The binder covers a patch of a DUF1330 domain-containing protein from Alphaproteobacteria where a helical stretch lies beside several strands and their loops. The surface mixes nonpolar side chains with charged and polar ones, and the binder is a nanobody (VHH) of 112 residues.

Target sequence: MAAYVIVDSHIKNLEGMQEYIDKVGATLQPHGGQPIIAGTNIEIVEGDWNPNRVVVVQFPSMDAAKAWYNSPAYQEILPIRTANTDDKVILVEGL

Starting nanobody: EVQLVESGGGLVQAGGSLRLSCVASGINSRLELLAWYRQPPGNERDWVATILGDLTSYADSVKGRFTVSRDNAKNTLYLQMNSLEPEDTATYYCWDFFRDIWGQGTLVTVSS

Here is the predicted structure of the unmutated complex.
Amino acid sequence: MAAYVIVDSHIKNLEGMQEYIDKVGATLQPHGGQPIIAGTNIEIVEGDWNPNRVVVVQFPSMDAAKAWYNSPAYQEILPIRTANTDDKVILVEGL
Amino acid sequence: EVQLVESGGGLVQAGGSLRLSCVASGINSRLELLAWYRQPPGNERDWVATILGDLTSYADSVKGRFTVSRDNAKNTLYLQMNSLEPEDTATYYCWDFFRDIWGQGTLVTVSS
């Protein structure tokens, strides 16, 4: 079953994110991660929540998604994202 | 297949201005996160500017001189380069982050 990393992204400092932007793609590739949604064209239909930018990355499995997140390559750049954003991140297994 | 095509490069004297364009060719595509890089002769590719939605960021070496913008109706990314210096000489590339695709590049030469 496919798995999905879903990010509600709140970037505080885009310049600070540049190294992460340069490197994150290479961390995804060995684990089969593919971005399938990335957008700011969001309509709030109902509910009291405030998403800003939604990114969805598809992986071949939950194990692949977890392996990516815990990989040395990703863990090395993760602090750049957490220092420069107020991102909310979840992993969701697909049907 | 989607391709990015840069244009607008050329020879310009120091202190001059130049506007580069980057157009997605092949299909109409939404361009969400785009960046300009440059490769000076004999050197590696350096980051220049990034645009994500309405947010922009710039390398220190170009701040105040370069402006990135876009025209969504034309699927076109722009780089306005003012107060050009000889060290700005490079091949300029645009990059679409989410598709991981690069243009072929456009050469900018700034004469002293």
């Amino acid at each position: 079953m496919a798995a999905y990393v879903i990010v509600d992204s709140h970037i505080k400092n885009l310049e600070g994110m540049q190294e992460y932007i340069d490197k994150v793609g290479a961390t995804l590739q060995p684990h089969g991660g593919q971005p399938i949604i990335a957008g700011t064209n969001i309509e709030i239909v109902e509910g009291d929540w405030n998403p800003n930018r939604v990114v969805v990355v598809q992986f071949p499995s939950m194990d692949a998604a977890k392996a990516w997140y815990n990989s040395p390559a990703y863990q090395e750049i993760l602090p750049i994202r957490t220092a420069n954003t107020d991102d909310k991140v979840i992993l969701v297994e697909g049907l | 297949e989607v391709q990015l095509v840069e244009s607008g490069g050329g020879l310009v004297q120091a202190g001059g201005s130049l506007r580069l364009s980057c157009v997605a060719s092949g299909i109409n595509s939404r361009l969400e996160l785009l960046a300009w890089y440059r490769q000076p002769p004999g050197n590696e590719r350096d980051w220049v500017a990034t645009i994500l939605g309405d947010l922009t960021s710039y390398a220190d070496s170009v701040k105040g001189r370069f402006t990135v913008s876009r025209d969504n109706a034309k699927n076109t990314l722009y780089l306005q380069m003012n107060s050009l210096e000889p060290e700005d000489t490079a091949t300029y590339y645009c990059w679409d982050f989410f598709r991981d695709i690069w243009g072929q590049g456009t050469l900018v030469t700034v004469s002293s």

Numbering runs sequentially along each chain, without an antibody scheme. The structures, and every rise or fall in binding, are computed predictions that no measurement has confirmed. Each round mutates the working design, meaning the best nanobody so far.

Round 1 makes L52I in CDR2, where Leu52 rests against the target's Leu14 and Arg53 and forms a backbone hydrogen bond with that arginine. Computed binding goes down sharply, and the starting design stays. The variant cannot be placed reliably on the target. Isoleucine branches closer to the backbone, which may disturb the loop in this particular sequence.

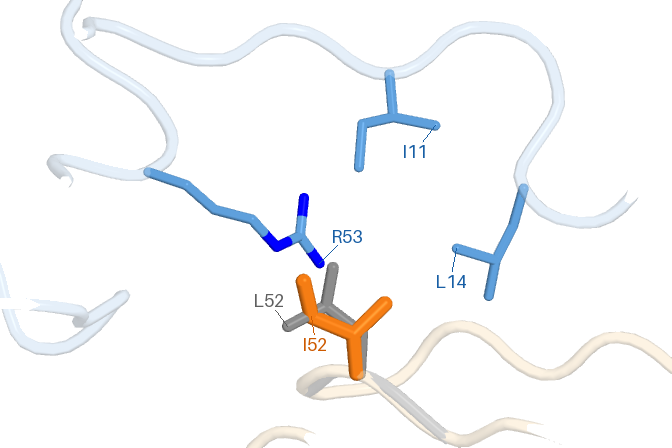
L52I is overlaid on the earlier pose, with the old side chain gray, the new one orange, and target Ile11, Leu14 and Arg53 blue. Throughout, dashed lines are the polar contacts of just the one model drawn; the text goes by what most predictions agree on, which may be fewer bonds.

Round 2 tries L33Y in CDR1, replacing a leucine that lies against the target's Ile21. The mutation is predicted to be beneficial and enters the working design. Tyr33 reaches the target's strands, contacting Ala38 and Arg53 and hydrogen bonding to the latter. A ring tipped with a hydroxyl plausibly suits this partly polar spot. The binder's Phe98 also gains target Ile37, while its Phe97 loses target Val24.

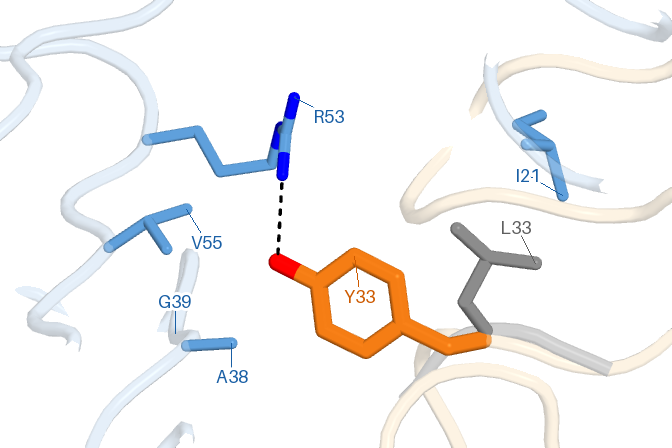
L33Y is shown with target Ile21, Ala38, Gly39, Arg53 and Val55.

In round 3, G53D adds a side chain to a CDR2 position with no consistent target contact. Computed binding goes up, and the mutation is kept. The binder's Asp53 sits against target Thr40 and forms a salt bridge with target Arg53. Pairing with that positive charge probably outweighs the hydrogen bond lost between binder Glu32 and target Thr40.

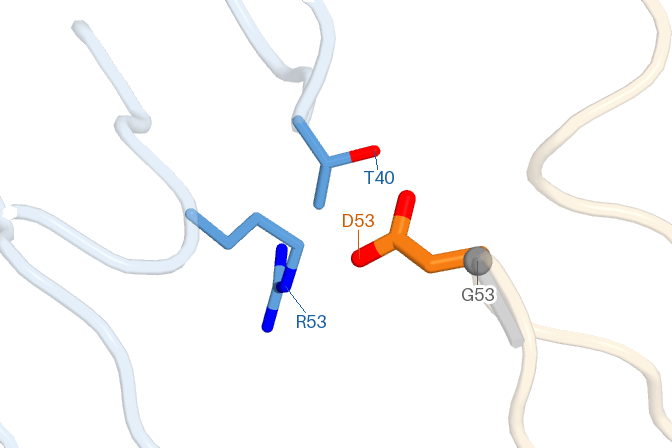
G53D appears beside target Thr40 and Arg53.

Round 4 combines Y33L, D53S and S57A. On the target, the tyrosine touches Ala38, Arg53 and the Gly39 backbone, the aspartate meets Thr40 and Arg53, and the CDR2 serine lies against Leu14 and Glu15. The set is predicted to be deleterious and is dropped. Leu33 returns to target Ile21, Ala57 keeps the serine's contacts, and Ser53 offers target Arg53 only a hydrogen bond. The missing salt bridge is a plausible cause, though it is not isolated.

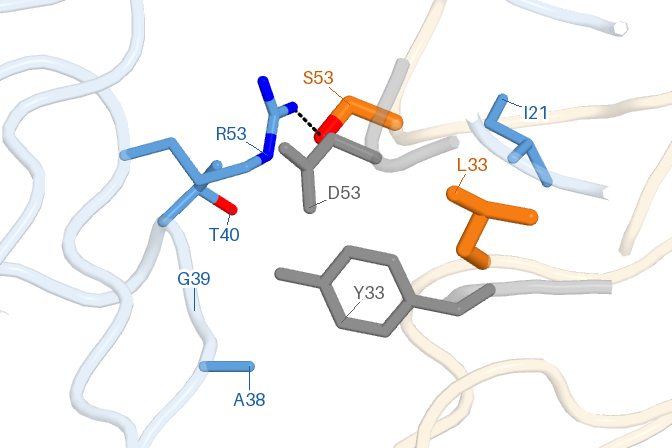
Y33L and D53S are drawn with target Ile21, Ala38, Gly39, Thr40 and Arg53.

Round 5 brings together E32D, Y33L and F98W. Glu32 in CDR1 grazes target residues 38 to 40, Tyr33 contacts target Ala38, Gly39 and Arg53, and Phe98 in CDR3 lies along target residues 35 to 38. Computed binding goes up, so all three carry forward. Asp32 forms a salt bridge with target Arg53, Leu33 meets target Ile21, and Trp98 spans target Pro35, Ala38 and Val55. The binder's Phe97 regains target Val24. The new charge pair and broader ring may both help, but their shares cannot be separated.

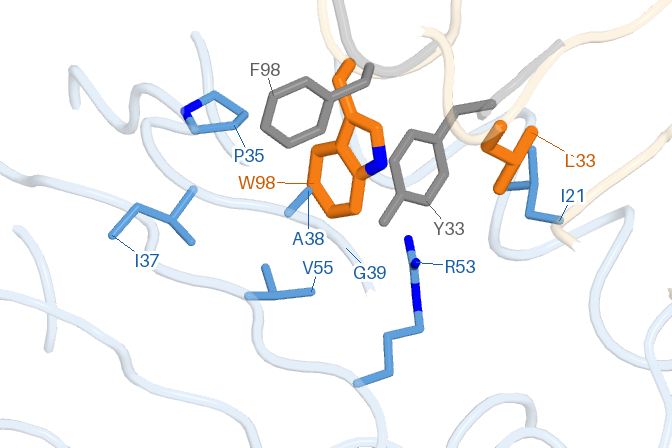
F98W and Y33L are shown among target Ile21, Pro35, Ala38, Arg53 and Val55.

Round 6 pairs T50D with L52W in CDR2. Thr50 touches target Leu14 and hydrogen bonds to target Gln18, while Leu52 contacts target Leu14 and Arg53. The pair is predicted to be strongly deleterious and is discarded. No dependable model of the complex emerges. Burying a charge beside a leucine could be costly, as could the bulk of tryptophan.

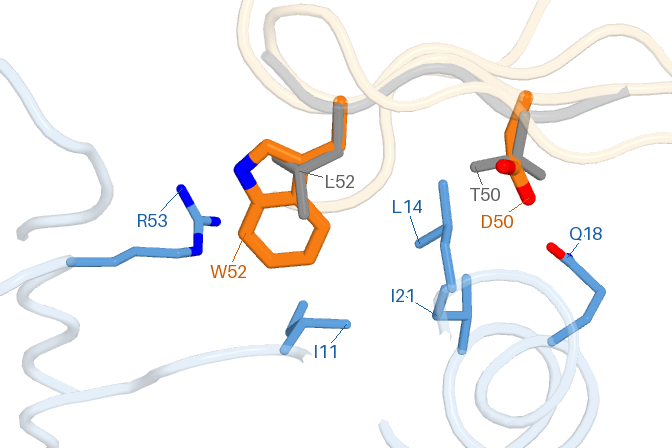
T50D and L52W are overlaid on the earlier pose near target Leu14, Gln18 and Arg53.

Round 7 makes D32S, D53T and S57N. Asp32 holds the salt bridge to target Arg53, Asp53 now only brushes target Thr40 and Arg53, and Ser57 touches target Leu14 and Glu15. Computed binding goes down steeply, leaving the working design unchanged. The nanobody docks differently, with Ser32 at target Ile21, Thr53 near target Gly25 and Ala26, and Asn57 near target Gln34. Removing both acids may release its hold on the arginine.

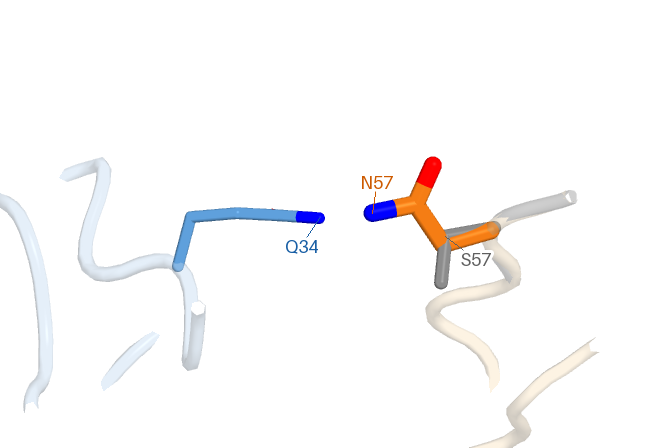
S57N appears near target Gln34, with the old binder overlaid on the new pose.

Round 8 tests L52W alone, replacing the leucine that contacts target Leu14 and Arg53. It is predicted to be strongly deleterious and is not kept. Trp52 retains both contacts and adds target Ile11, but target Arg53 now pairs with the binder's Asp54 instead of Asp32, and binder Thr50 loses target Leu14. The large ring seems to unsettle its neighbours, so touching more of the target need not help.

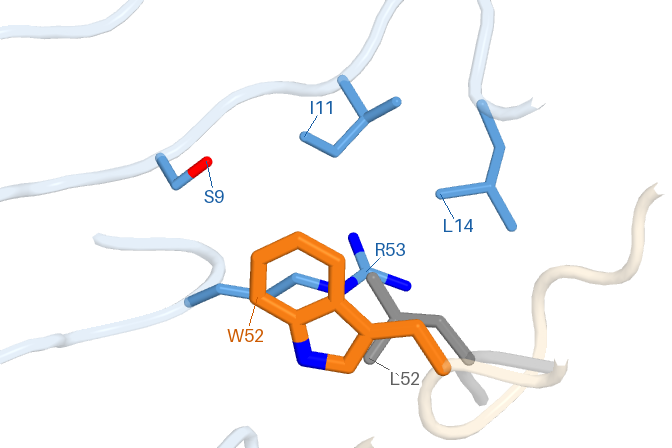
L52W is drawn with target Ser9, Ile11, Leu14 and Arg53.

In round 9, L55M changes a CDR2 leucine that leans on target Leu14. The mutation is predicted to be neutral, and Leu55 stays. Met55 touches target Ile11 as well as Leu14, suggesting that either medium-sized nonpolar side chain can cover this spot.

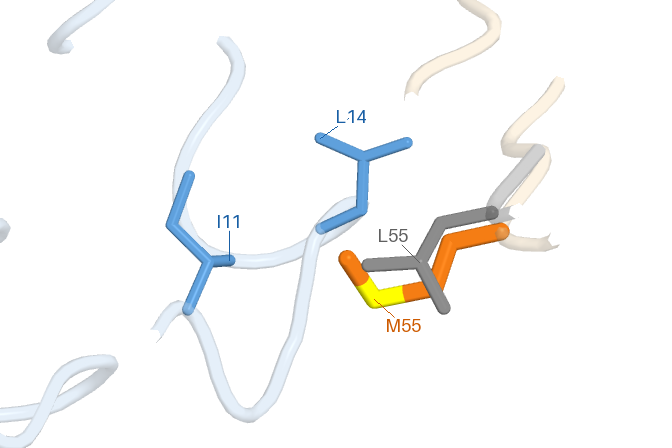
L55M is shown beside target Ile11 and Leu14.

Round 10 applies D32W, L33V and W98L. On the target, the aspartate pairs with Arg53, the leucine touches Ile21, and the tryptophan covers Pro35, Ala38 and Val55. Computed binding goes down by a wide margin, and none is retained. Trp32 lies on target Ala38 and Gly39 without a salt bridge, Val33 makes no lasting contact, and Leu98 reaches only target Pro35. The lost charge and reduced nonpolar coverage probably add up.

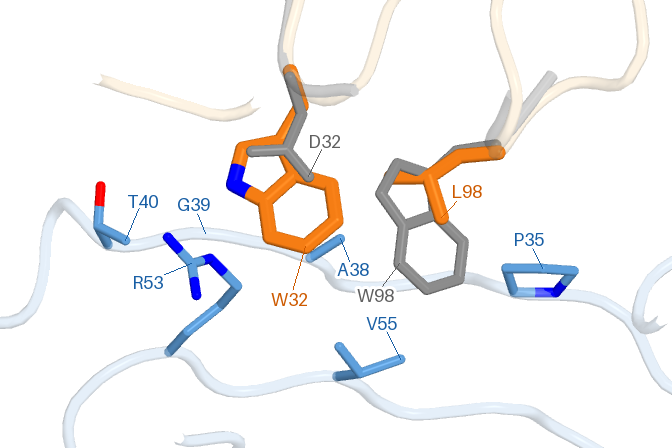
D32W and W98L appear with target Pro35, Ala38, Gly39, Arg53 and Val55.

Round 11 groups D32W, L33F and L55V, at positions that engage target Arg53, Ile21 and Leu14 respectively. This combination is predicted to be strongly deleterious and is set aside. Its placement is too uncertain for contacts to be read. It shares D32W with the previous round, which casts suspicion on the loss of that acid without isolating it.

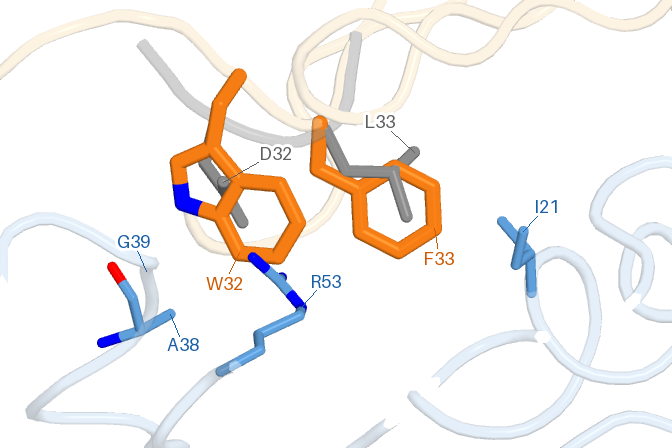
D32W and L33F are overlaid on the earlier pose near target Ile21, Ala38, Gly39 and Arg53.

Round 12 makes R30V in CDR1, where Arg30 skims the target from Ala38 to Asn41. Computed binding stays about level, and the working design keeps its arginine. Val30 has no regular contact with the target, so those glancing touches probably contribute little.

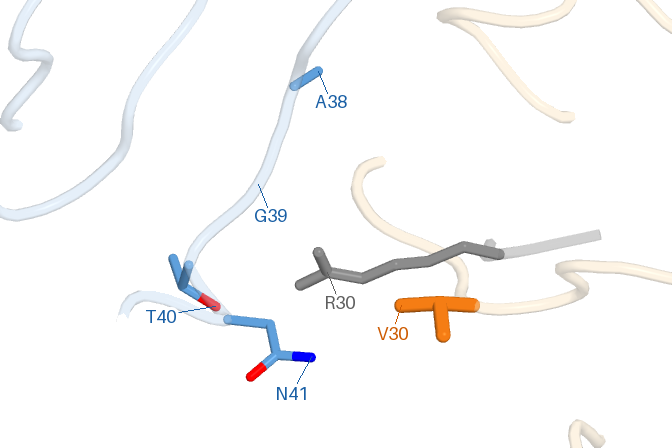
R30V is drawn with target Ala38, Gly39, Thr40 and Asn41.

Round 13 combines L34V and L52I. Leu34 in CDR1 has no stable target contact, and Leu52 sits against target Leu14 and Arg53. Computed binding goes up, and both mutations join the working design. Val34 remains off the interface, while Ile52 keeps the leucine's partners and, along with binder Leu55, picks up target Ile11. Fuller coverage of that nonpolar patch may be the reason. Since L52I had the opposite predicted effect in round 1, it apparently depends on Val34, on the mutations adopted in between, or on both.

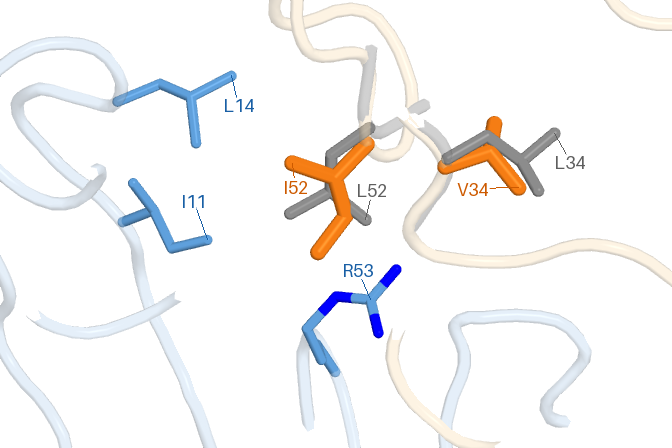
L52I and L34V are shown with target Ile11, Leu14 and Arg53.

In round 14, Y58D replaces a CDR2 tyrosine that only just reaches target Glu15. The predicted effect is neutral, and Tyr58 remains. Asp58 is equally peripheral, which may be why its like charge is tolerated, although binder Thr50 loses contact with target Leu14.

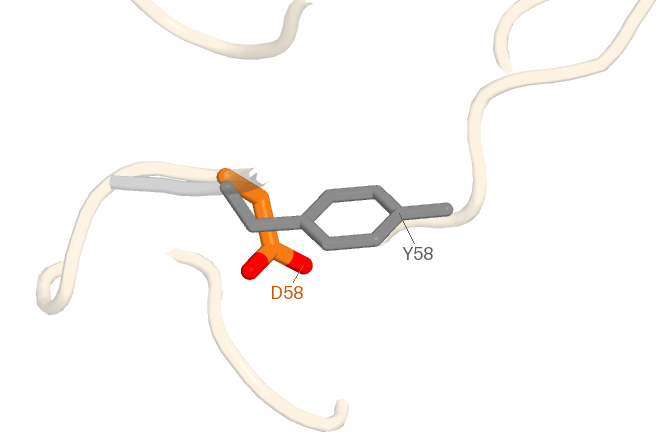
Y58D is shown with no target residue close enough to draw.

Round 15 joins D53G to Y58V. In the working design, Asp53 hydrogen bonds to target Thr40 and forms a salt bridge with target Arg53, whereas Tyr58 grazes target Glu15. Computed binding goes down heavily, and the pair is dropped. Gly53 loses both interactions, while Val58 stays marginal. As position 58 has just tolerated a substitution, the missing aspartate is the likelier cause.

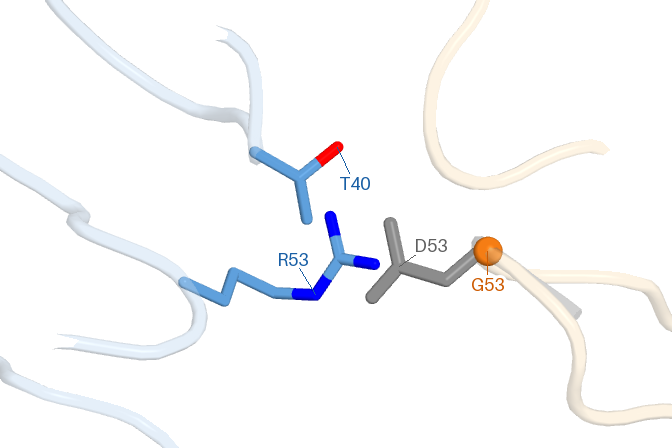
D53G appears beside target Thr40 and Arg53.

Round 16 makes D53S alone, replacing that same partner of target Thr40 and Arg53. The mutation is predicted to be strongly deleterious, so Asp53 stays. The nanobody shifts to another pose, with Ser53 against target Gly25. A short, neutral hydroxyl seems unable to replace the carboxylate that helps position this loop.

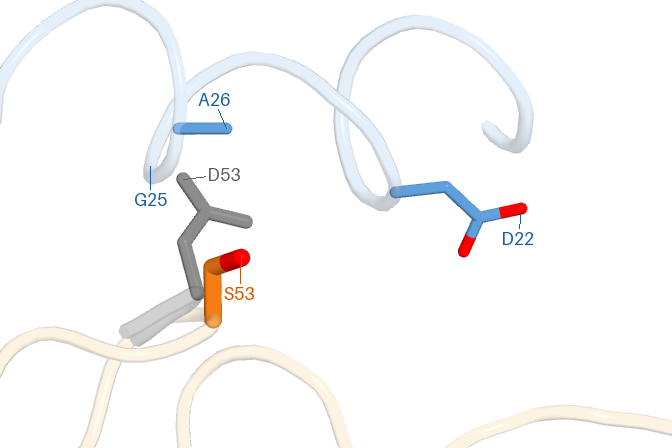
D53S is drawn near target Asp22, Gly25 and Ala26, with the old binder overlaid on the new pose.

Round 17 tries T50F, where the threonine touches target Leu14 and hydrogen bonds to target Gln18. Computed binding goes down drastically, and Thr50 is retained. No trustworthy pose is found. Phenylalanine cannot supply the side-chain hydrogen bond and is probably too large for the space against the helix.

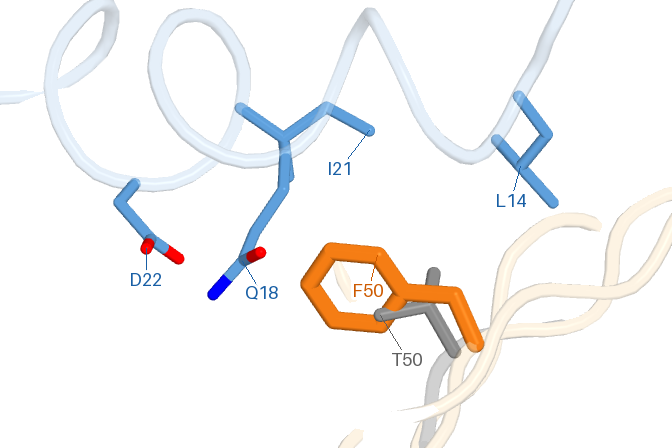
T50F is overlaid on the earlier pose beside target Leu14, Gln18, Ile21 and Asp22.

Round 18 makes W98I at the CDR3 residue covering target Pro35, Ala38 and Val55. It is predicted to be deleterious and is not adopted. Ile98 keeps the first two contacts but falls short of Val55. The binder's Asp32 also loses its salt bridge, and its Leu33 and Trp95 leave target Ile21, suggesting that the large ring helps seat the surrounding interface.

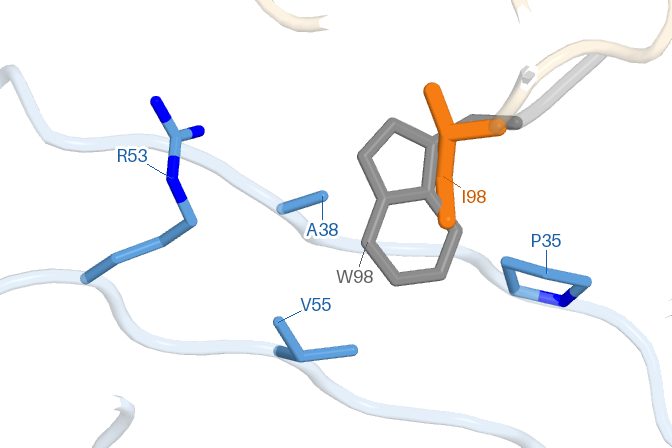
W98I is shown with target Pro35, Ala38, Arg53 and Val55.

The best design overall is the working design from round 13. It differs from the start by E32D, L34V, L52I, G53D and F98W, its computed binding is far better, and its interface is predicted with confidence.

Final nanobody: EVQLVESGGGLVQAGGSLRLSCVASGINSRLDLVAWYRQPPGNERDWVATIIDDLTSYADSVKGRFTVSRDNAKNTLYLQMNSLEPEDTATYYCWDFWRDIWGQGTLVTVSS

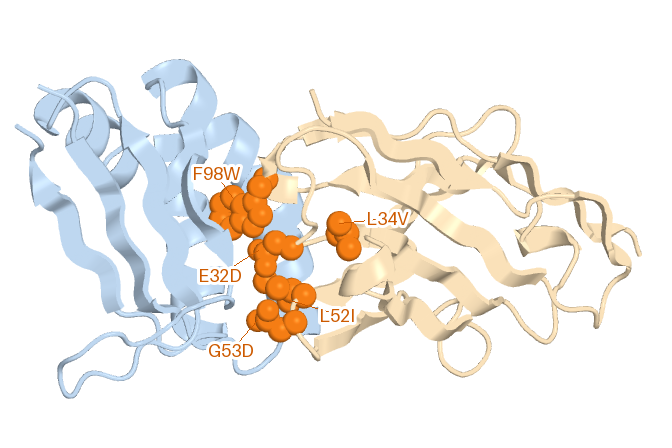
The whole final complex shows the target in pale blue and the binder in pale orange, with side chains that differ from the start as orange spheres.

The predictions favor a binder that meets the target's Arg53 with negative charge and covers the nonpolar patches around it. Aspartates at binder positions 32 and 53 supply that charge. The evidence is firmest for Asp53, which is tested alone and also hydrogen bonds to target Thr40, whereas Asp32 only ever changes alongside other residues. At binder position 98, the models prefer a broad aromatic side chain spanning target Pro35, Ala38 and Val55.

Over target Ile11 and Leu14, they favor medium-sized nonpolar residues: isoleucine at binder position 52, given the other final mutations, and leucine or methionine at 55. The binder's small, polar Thr50 suits target Gln18, and its Leu33, Trp95 and Phe97 cover target Ile21. Framework residues Tyr37, Trp47 and Lys63 make polar contacts with target Asp22, Gln18 and Glu15 respectively, though, like Trp95 and Phe97, they are never mutated. Binder positions 30 and 58 each tolerate the single substitution tried alone.

The changes to avoid, according to the predictions, are removing the acids around target Arg53, placing a bulky ring at binder position 50 or 52, and shrinking Trp98 to an aliphatic side chain.